# Side-chain swaps in a nanobody against a helix-turn-helix regulator

The target is a helix-turn-helix transcriptional regulator from Acetobacteraceae: MKQKAAETFTLPRVTHPLLVRAMDSALVDPGHASLTQAWHQAGMSERSFRRHFLNETGMTWQAWITQARLFHAATLLAEGQRVTDVSAEVGYASLSAFAKAFTHLLGQSPVRFRKSQESK

The starting nanobody, numbered sequentially along its chain: QVQLQESGGGLVQPGGSLRLSCAASGSISSIIIMGWYRQPPGKQREWVATISKSGKTTYADSVKGRFAISRDNAKNTVYLQMNDLKPEDTAVYYCNAIQPRSVSWGQGTQVTVSS

The predicted pose of the binder on its target:
Amino acid sequence: MKQKAAETFTLPRVTHPLLVRAMDSALVDPGHASLTQAWHQAGMSERSFRRHFLNETGMTWQAWITQARLFHAATLLAEGQRVTDVSAEVGYASLSAFAKAFTHLLGQSPVRFRKSQESK
Amino acid sequence: QVQLQESGGGLVQPGGSLRLSCAASGSISSIIIMGWYRQPPGKQREWVATISKSGKTTYADSVKGRFAISRDNAKNTVYLQMNDLKPEDTAVYYCNAIQPRSVSWGQGTQVTVSS
């Protein structure tokens, strides 16, 4: 009997004070966060920011913010917000693209996820 | 982080029953939702059942009426009661837990329904 090892994906964090500033700012509103805002918030050049962020997190900024948006979406859906509103809030132009990405990361569709959080 | 330990899989005849367990430990207070998934041989992992923090349950159509998900908060354990098992229920069953910034999966437990 072969079973996959247990696994967890956690959105990485940083310890460098300037990167913490950029990450915390982006997590307030991931759907509107941009790379330009991030390196500006960090007080770094774009090149320096990309390098330090990748070194600390193991992810490019784009990959990281994409995952951050999906986790943010899960929080909004758990609060009862409509799937279409959440998709737009976290920056997806297409509901089907959002649903596919959400399902891939979180294991179930946004519609199912939201329904499971309803009291009745 | 949350650690998930599944158990209760095995070999069972069609029409039989099994109860799967998923024990959660670690930083469990922030869990939004837990669920059961299965991966049949040669197929992609598919959703089976979900239980929310409030205890609301939902099921895939293929298992509705036969499977029941429940939770024992004292033991931090989620169960999947599987009744009237069919050969098509043969799969590795996985538990997961979703938190605000992470998703955790157990190691999986094999369920084999032999005809």

All structures here are computer models, and their binding effects are predicted rather than measured.

## Trial 1: Ser52→Tyr, Ser102→Leu, Ser104→Arg

Tyrosine in place of Ser52, leucine in place of Ser102 and arginine in place of Ser104 appear to impair predicted binding. Ser52, in CDR2, hydrogen-bonds to the backbone of target Ser116, while the CDR3 serines lie against target Thr10 and Thr8. The bulkier variant finds no reliable placement, and the starting nanobody remains the working design.

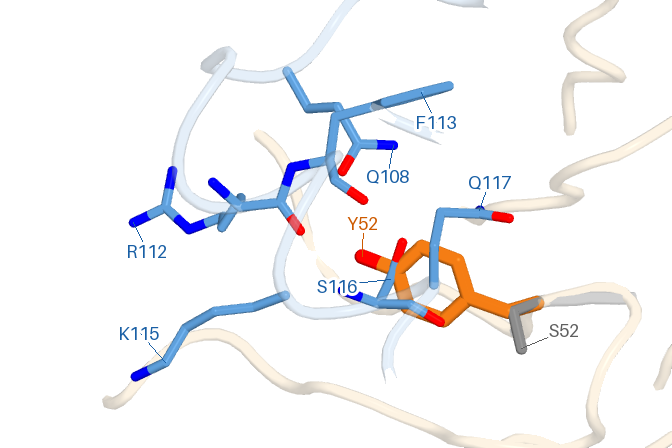
Tyr52 (orange) and the old serine (gray), overlaid on the earlier pose near target Ser116 and Gln117 (blue). Throughout, dashed lines are the polar contacts of just the one model drawn; some don't hold up in repeat predictions, and the text doesn't count them.

## Trial 2: Lys56→Ala, Pro100→Met, Ser102→Met

If we introduce alanine in place of Lys56 and methionines in place of Pro100 and Ser102, we expect looser binding. Alanine cannot keep the lysine's salt bridge to target Glu118 or its hydrogen bond to the Lys115 backbone. Pro100 only grazes the target. The variant's pose is uncertain, and no single swap can be blamed.

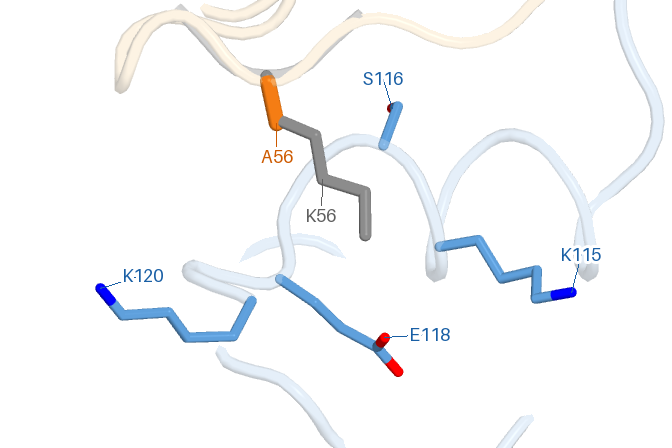
Alanine in place of Lys56, overlaid on the earlier pose near target Lys115 and Glu118.

## Trial 3: Ser102→Val

The modeling suggests that valine in place of Ser102 loosens binding. This swap alone leaves no dependable pose, so the spot against target Thr10 may need a small, polar side chain.

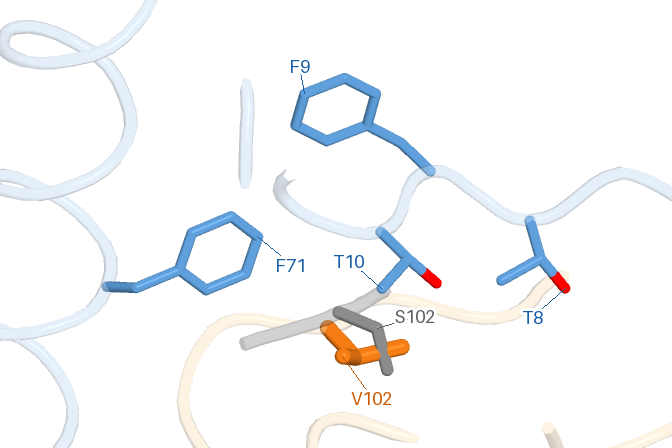
Valine in place of Ser102, overlaid on the earlier pose near target Phe9 and Thr10.

## Trial 4: Thr58→Val

Valine in place of Thr58 appears to improve predicted binding. Both CDR2 residues pack against target Ser116, and valine keeps threonine's branched shape while trading a hydroxyl for a methyl. Binder Trp105 gains contacts with target Ala6 and Thr8, but others are lost, leaving the cause unclear. Val58 joins the working design.

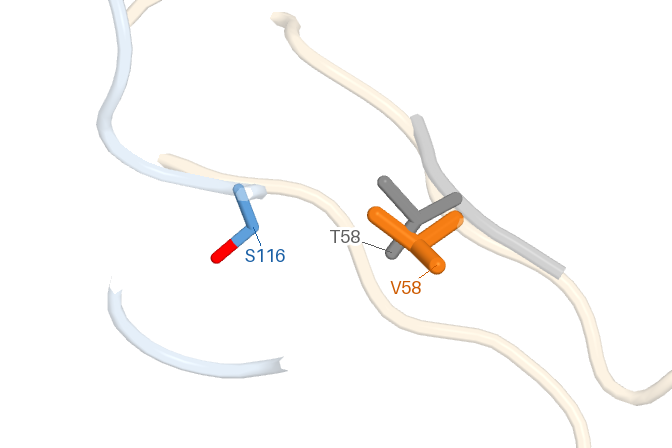
Valine in place of Thr58, beside target Ser116.

## Trial 5: Thr50→Ala

With alanine in place of Thr50, we expect much looser binding. This CDR2 threonine packs against target Gln108 and hydrogen-bonds to it. Alanine lacks the hydroxyl and some of the bulk, which probably explains why no credible complex emerges.

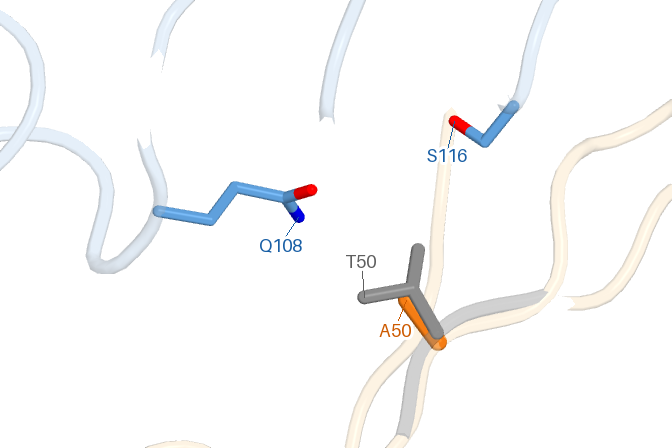
Alanine in place of Thr50, overlaid on the earlier pose near target Gln108 and Ser116.

## Trial 6: Ile33→Gln, Ser54→Asn, Asn96→Gln

The modeled complex suggests that glutamine in place of Ile33, asparagine in place of Ser54 and glutamine in place of Asn96 together tighten binding. Gln33, in CDR1, keeps isoleucine's packing on target Phe113 and adds hydrogen bonds to target Ser116 and Gln117. Asn54 and Gln96 bond to the target backbone at Gln117 and Leu106, where their predecessors made only glancing contact with the target.

The amides seem to reach polar partners previously out of range, though none can be credited alone. All three enter the working design.

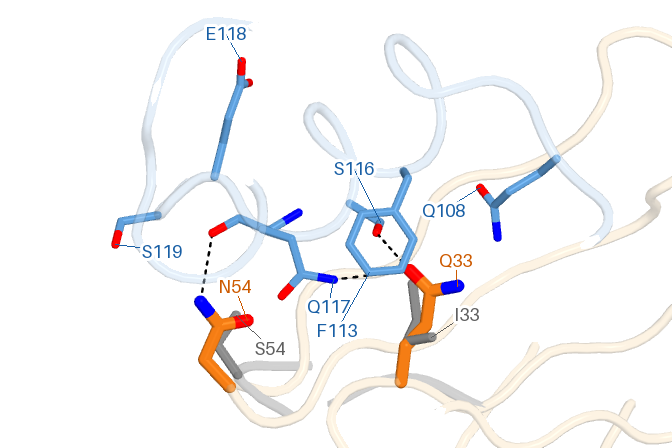
Glutamine in place of Ile33 and asparagine in place of Ser54, near target Phe113, Ser116 and Gln117.

## Trial 7: Ser52→Thr, Val103→Thr

Threonines in place of Ser52 and Val103 appear to impair predicted binding. Thr52 packs on target Ser116 but loses serine's hydrogen bond to it. Thr103 keeps the backbone pairing with target Phe9 and meets target Phe71 and Leu106, hydrophobic neighbors that may suit a hydroxyl poorly.

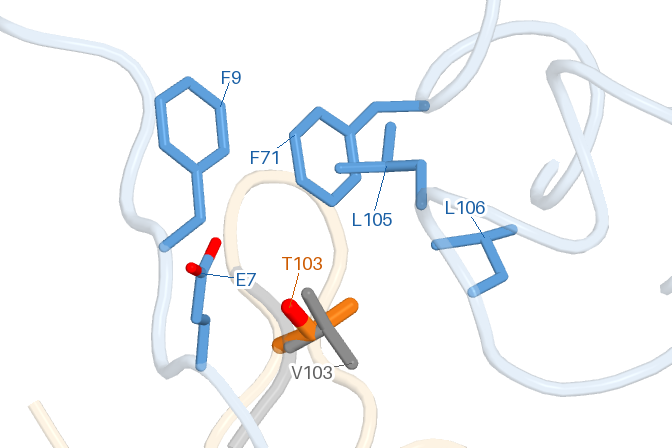
Threonine in place of Val103, near target Phe9, Phe71 and Leu106.

## Trial 8: Ser102→Tyr

If we introduce tyrosine in place of Ser102, the prediction is much looser binding, with no trustworthy pose. Tyrosine retains a hydroxyl but carries it on a large ring, suggesting that size matters beside target Thr10.

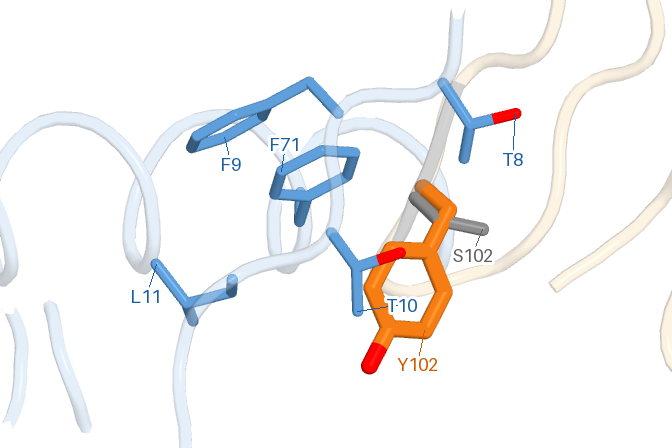
Tyrosine in place of Ser102, overlaid on the earlier pose near target Thr10 and Leu11.

## Trial 9: Gln33→Leu, Asn54→Leu

The modeling suggests that leucines in place of Gln33 and Asn54 greatly loosen binding. Leucine cannot make the amides' hydrogen bonds to target Ser116 and Gln117, a likely reason the variant finds no settled position.

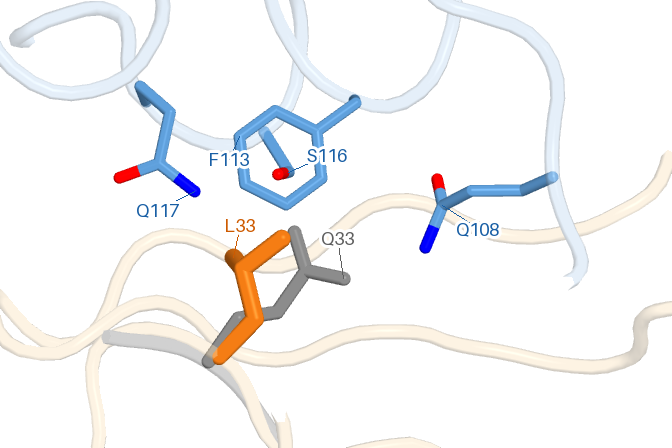
Leucine in place of Gln33, overlaid on the earlier pose near target Phe113, Ser116 and Gln117.

## Trial 10: Ile32→Leu, Lys56→Leu, Ile98→Val

Leucines in place of Ile32 and Lys56, with valine in place of Ile98, appear to impair predicted binding severely. Ile32 only brushes the target, but Lys56 now bonds to the backbone of target Lys120, and Ile98 packs on target Leu106 and Phe113. Losing the amine or shortening that hydrophobic contact could explain the unresolved pose.

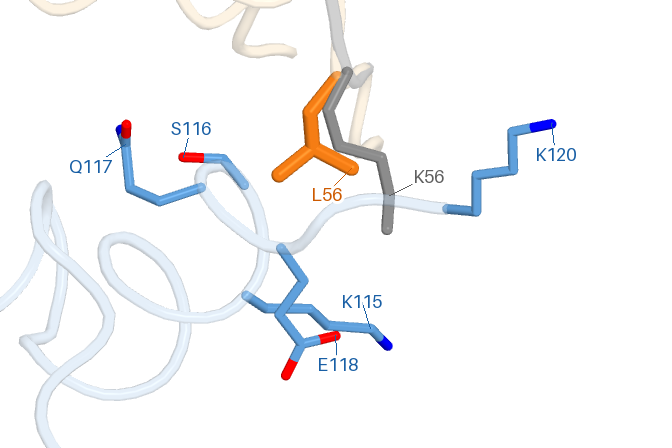
Leucine in place of Lys56, overlaid on the earlier pose near target Ser116 and Lys120.

## Trial 11: Ser52→Thr, Gln99→Arg, Ser104→Lys

With threonine in place of Ser52, arginine in place of Gln99 and lysine in place of Ser104, we expect much looser binding. The serines' hydrogen bonds to target Ser116 and Thr8 disappear, as does binder Trp105's backbone pairing with target Glu7. Arg99, like glutamine, merely grazes target Phe71, so the added charge seems to offer little compensation.

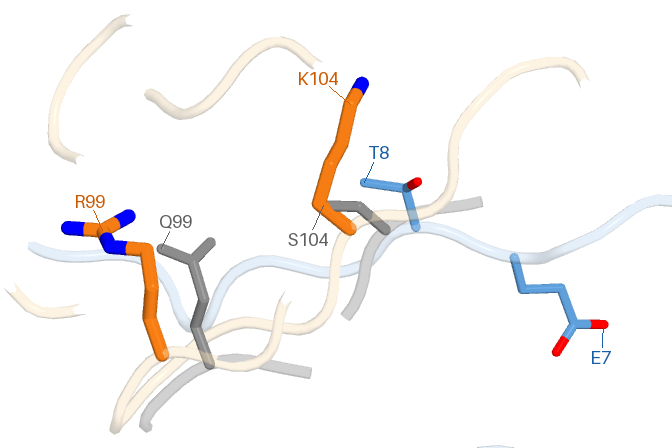
Lysine in place of Ser104 and arginine in place of Gln99, with target Glu7 and Thr8.

## Trial 12: Val58→Ser, Arg101→Tyr

The modeled complex suggests that serine in place of Val58 and tyrosine in place of Arg101 loosen binding. Tyr101, in CDR3, removes a positive charge near target Arg13 and extends the packing from target Leu27 to Leu11 and Phe71. Ser58, however, gives up valine's packing on target Lys115 and Ser116. That loss may outweigh any benefit from the ring, but the swaps are not separated.

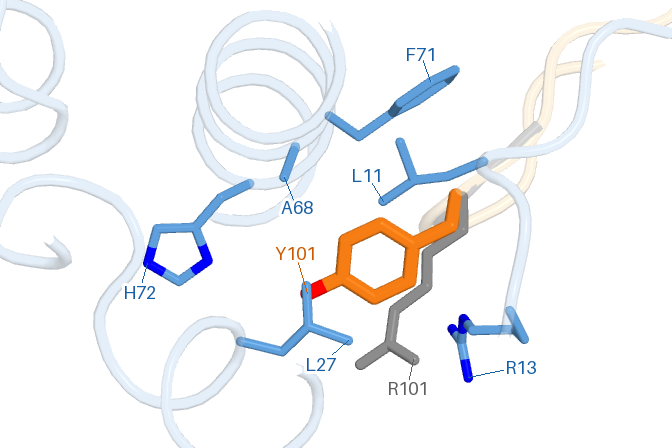
Tyrosine in place of Arg101, among target Leu11, Arg13, Leu27 and Phe71.

## Trial 13: Val58→Lys

Lysine in place of Val58 appears to impair predicted binding sharply. It still packs on target Lys115 and Ser116, so the contacts give no clear explanation. A long, positive side chain may be unwelcome beside the target's lysine.

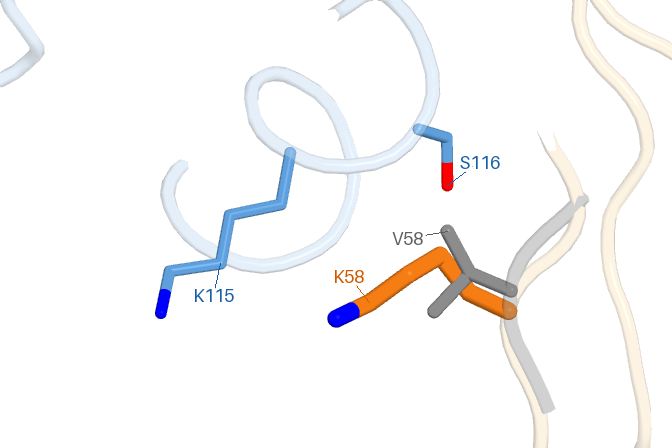
Lysine in place of Val58, beside target Lys115 and Ser116.

## Trial 14: Ile32→Thr

If we introduce threonine in place of Ile32, we expect much looser binding. Light contacts with target Thr75, Ala78 and Phe113 vanish, and binder Tyr37 loses its hydrogen bond to target Gln108. Isoleucine's hydrophobic bulk may help seat CDR1 more than its faint contacts imply.

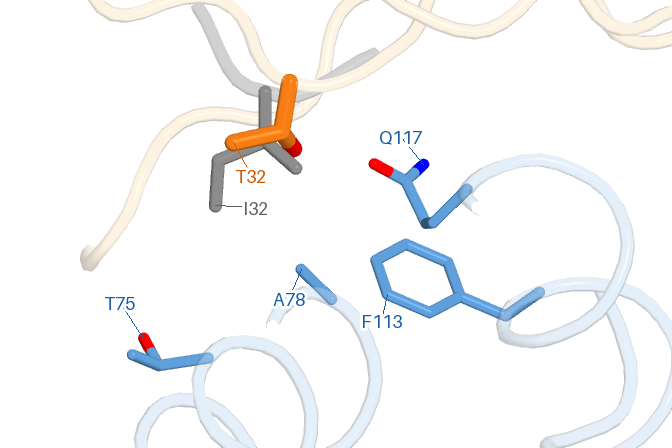
Threonine in place of Ile32, near target Thr75, Ala78, Phe113 and Gln117.

## Trial 15: Ile32→Glu, Ser104→Phe

The modeling suggests that glutamate in place of Ile32 and phenylalanine in place of Ser104 greatly loosen binding. One puts a charge near a largely nonpolar patch, and the other removes the hydroxyl that bonds to target Thr8. Either could account for the lack of a convincing pose.

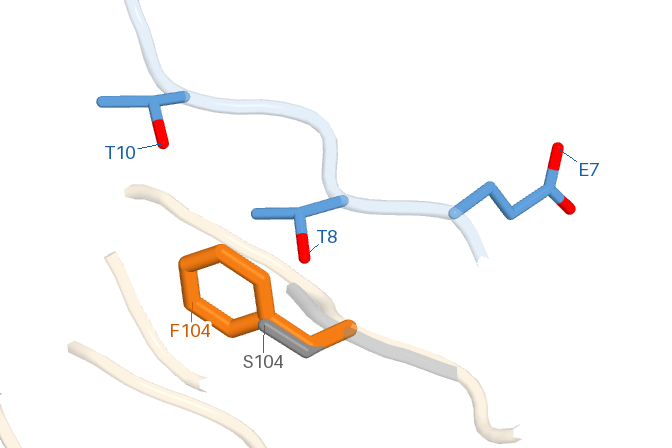
Phenylalanine in place of Ser104, overlaid on the earlier pose near target Glu7 and Thr8.

## Trial 16: Thr50→Arg, Arg101→Asn

Arginine in place of Thr50 and asparagine in place of Arg101 appear to impair predicted binding severely, leaving the pose in doubt. Arginine may be too large for threonine's niche by target Gln108 and Ser116, and asparagine may be too short to pack on target Leu27.

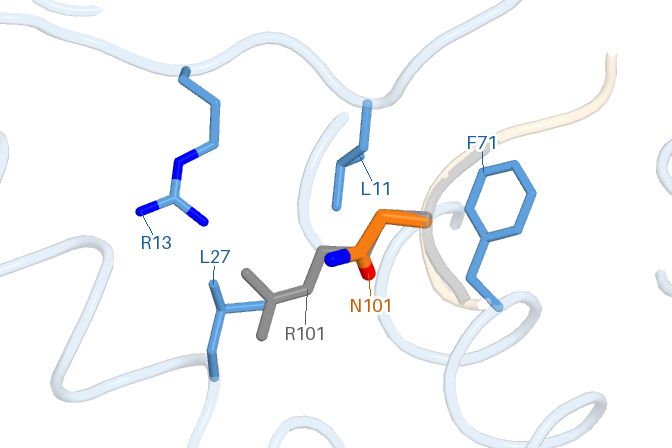
Asparagine in place of Arg101, near target Leu11, Arg13 and Leu27.

## Trial 17: Ser52→Trp

With tryptophan in place of Ser52, the prediction is much looser binding. Serine sits close enough to bond to the backbone of target Ser116, probably leaving no room for an indole ring, and the variant cannot be placed reliably.

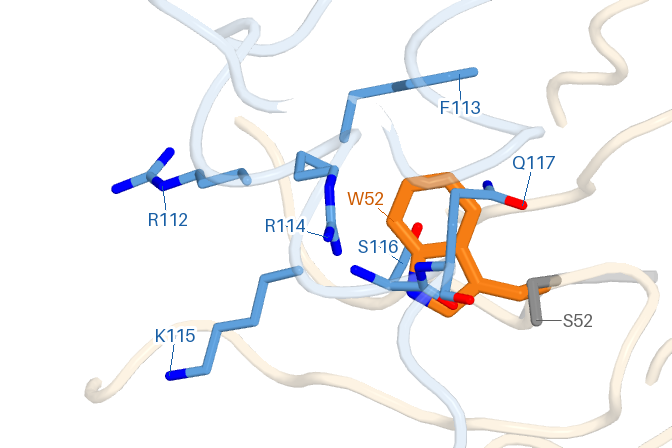
Tryptophan in place of Ser52, overlaid on the earlier pose near target Ser116 and Gln117.

## Trial 18: Arg101→His

The modeled complex suggests that histidine in place of Arg101 tightens binding. The backbone bond to target Leu11 and the packing on target Leu27 persist, and the ring now also rests against Leu11. Being mostly neutral, histidine probably relieves repulsion from target Arg13. Although binder Ser104 loses its bond to target Thr8, His101 joins the working design.

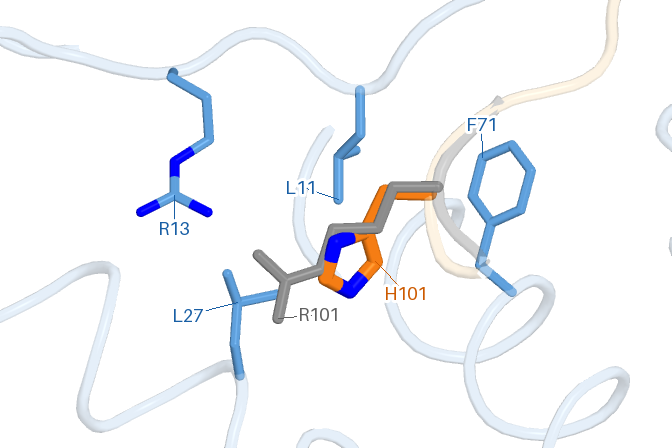
Histidine in place of Arg101, among target Leu11, Arg13 and Leu27.

## Trial 19: Ser52→Ala, Val58→Thr

Alanine in place of Ser52 and threonine in place of Val58 appear to improve predicted binding. Ala52 gives up the bond to the backbone of target Ser116, while the restored Thr58 now hydrogen-bonds to that serine. Binder Gln33 switches its bond from Ser116 to target Gln108, which binder Thr50 also engages.

Valine was preferred at position 58 earlier, so threonine's value may depend on this rearranged network. Both swaps are kept.

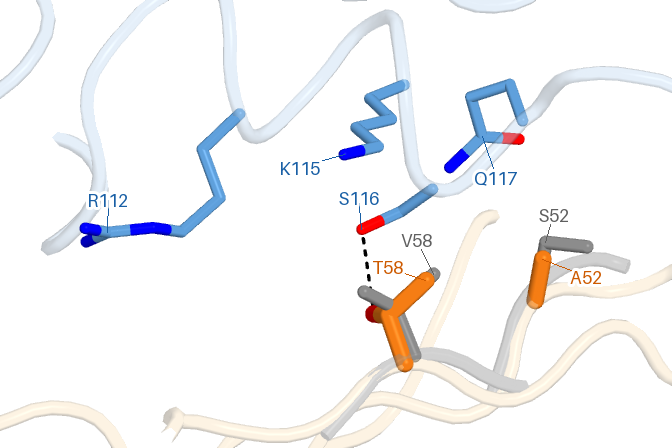
Threonine in place of Val58 and alanine in place of Ser52, near target Ser116 and Gln117.

## The final design and what the target wants

The last working design is the best overall, with a confidently modeled interface and far better predicted binding than the start. It differs from the starting nanobody by Gln33, Ala52, Asn54, Gln96 and His101.

Its sequence: QVQLQESGGGLVQPGGSLRLSCAASGSISSIIQMGWYRQPPGKQREWVATIAKNGKTTYADSVKGRFAISRDNAKNTVYLQMNDLKPEDTAVYYCQAIQPHSVSWGQGTQVTVSS

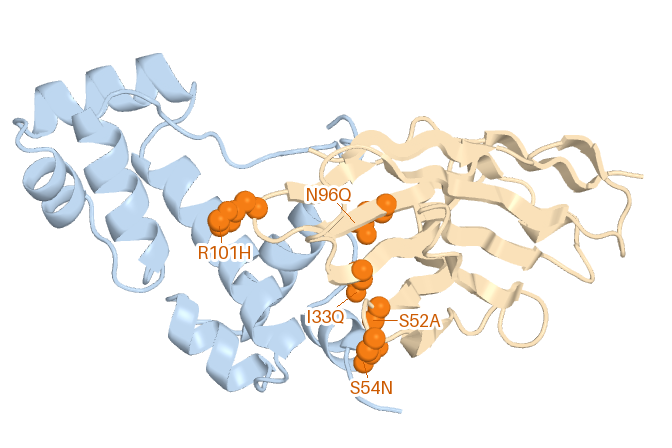
The final complex, with the target pale blue, the binder pale orange and side chains that differ from the start as orange spheres.

Along the target's N-terminal stretch, the predictions favor backbone pairing from binder His101 and Val103, with framework Trp105 packed alongside. Position 101 does well with a compact, mostly neutral ring near target Leu11, Leu27 and Arg13. Position 102 favors serine, which in the final model bonds to target Phe9 and Thr10.

At the target's C-terminal end, they favor hydrophobic packing from binder Ile98 on target Leu106 and Phe113, surrounded by polar partners. Binder Gln33 and Thr50 bond to target Gln108, Gln96 to the Leu106 backbone, and Lys56 to Glu118. Position 58 suits a small branched residue, position 52 a very small one, and position 32 its original isoleucine.

The predictions argue against bulk at binder positions 52 and 102, lysine at 58, a polar residue at 32, and removing the hydroxyl at 50. Larger residues at 104 and the loss of Lys56 also look unfavorable, though these are tested only alongside other swaps.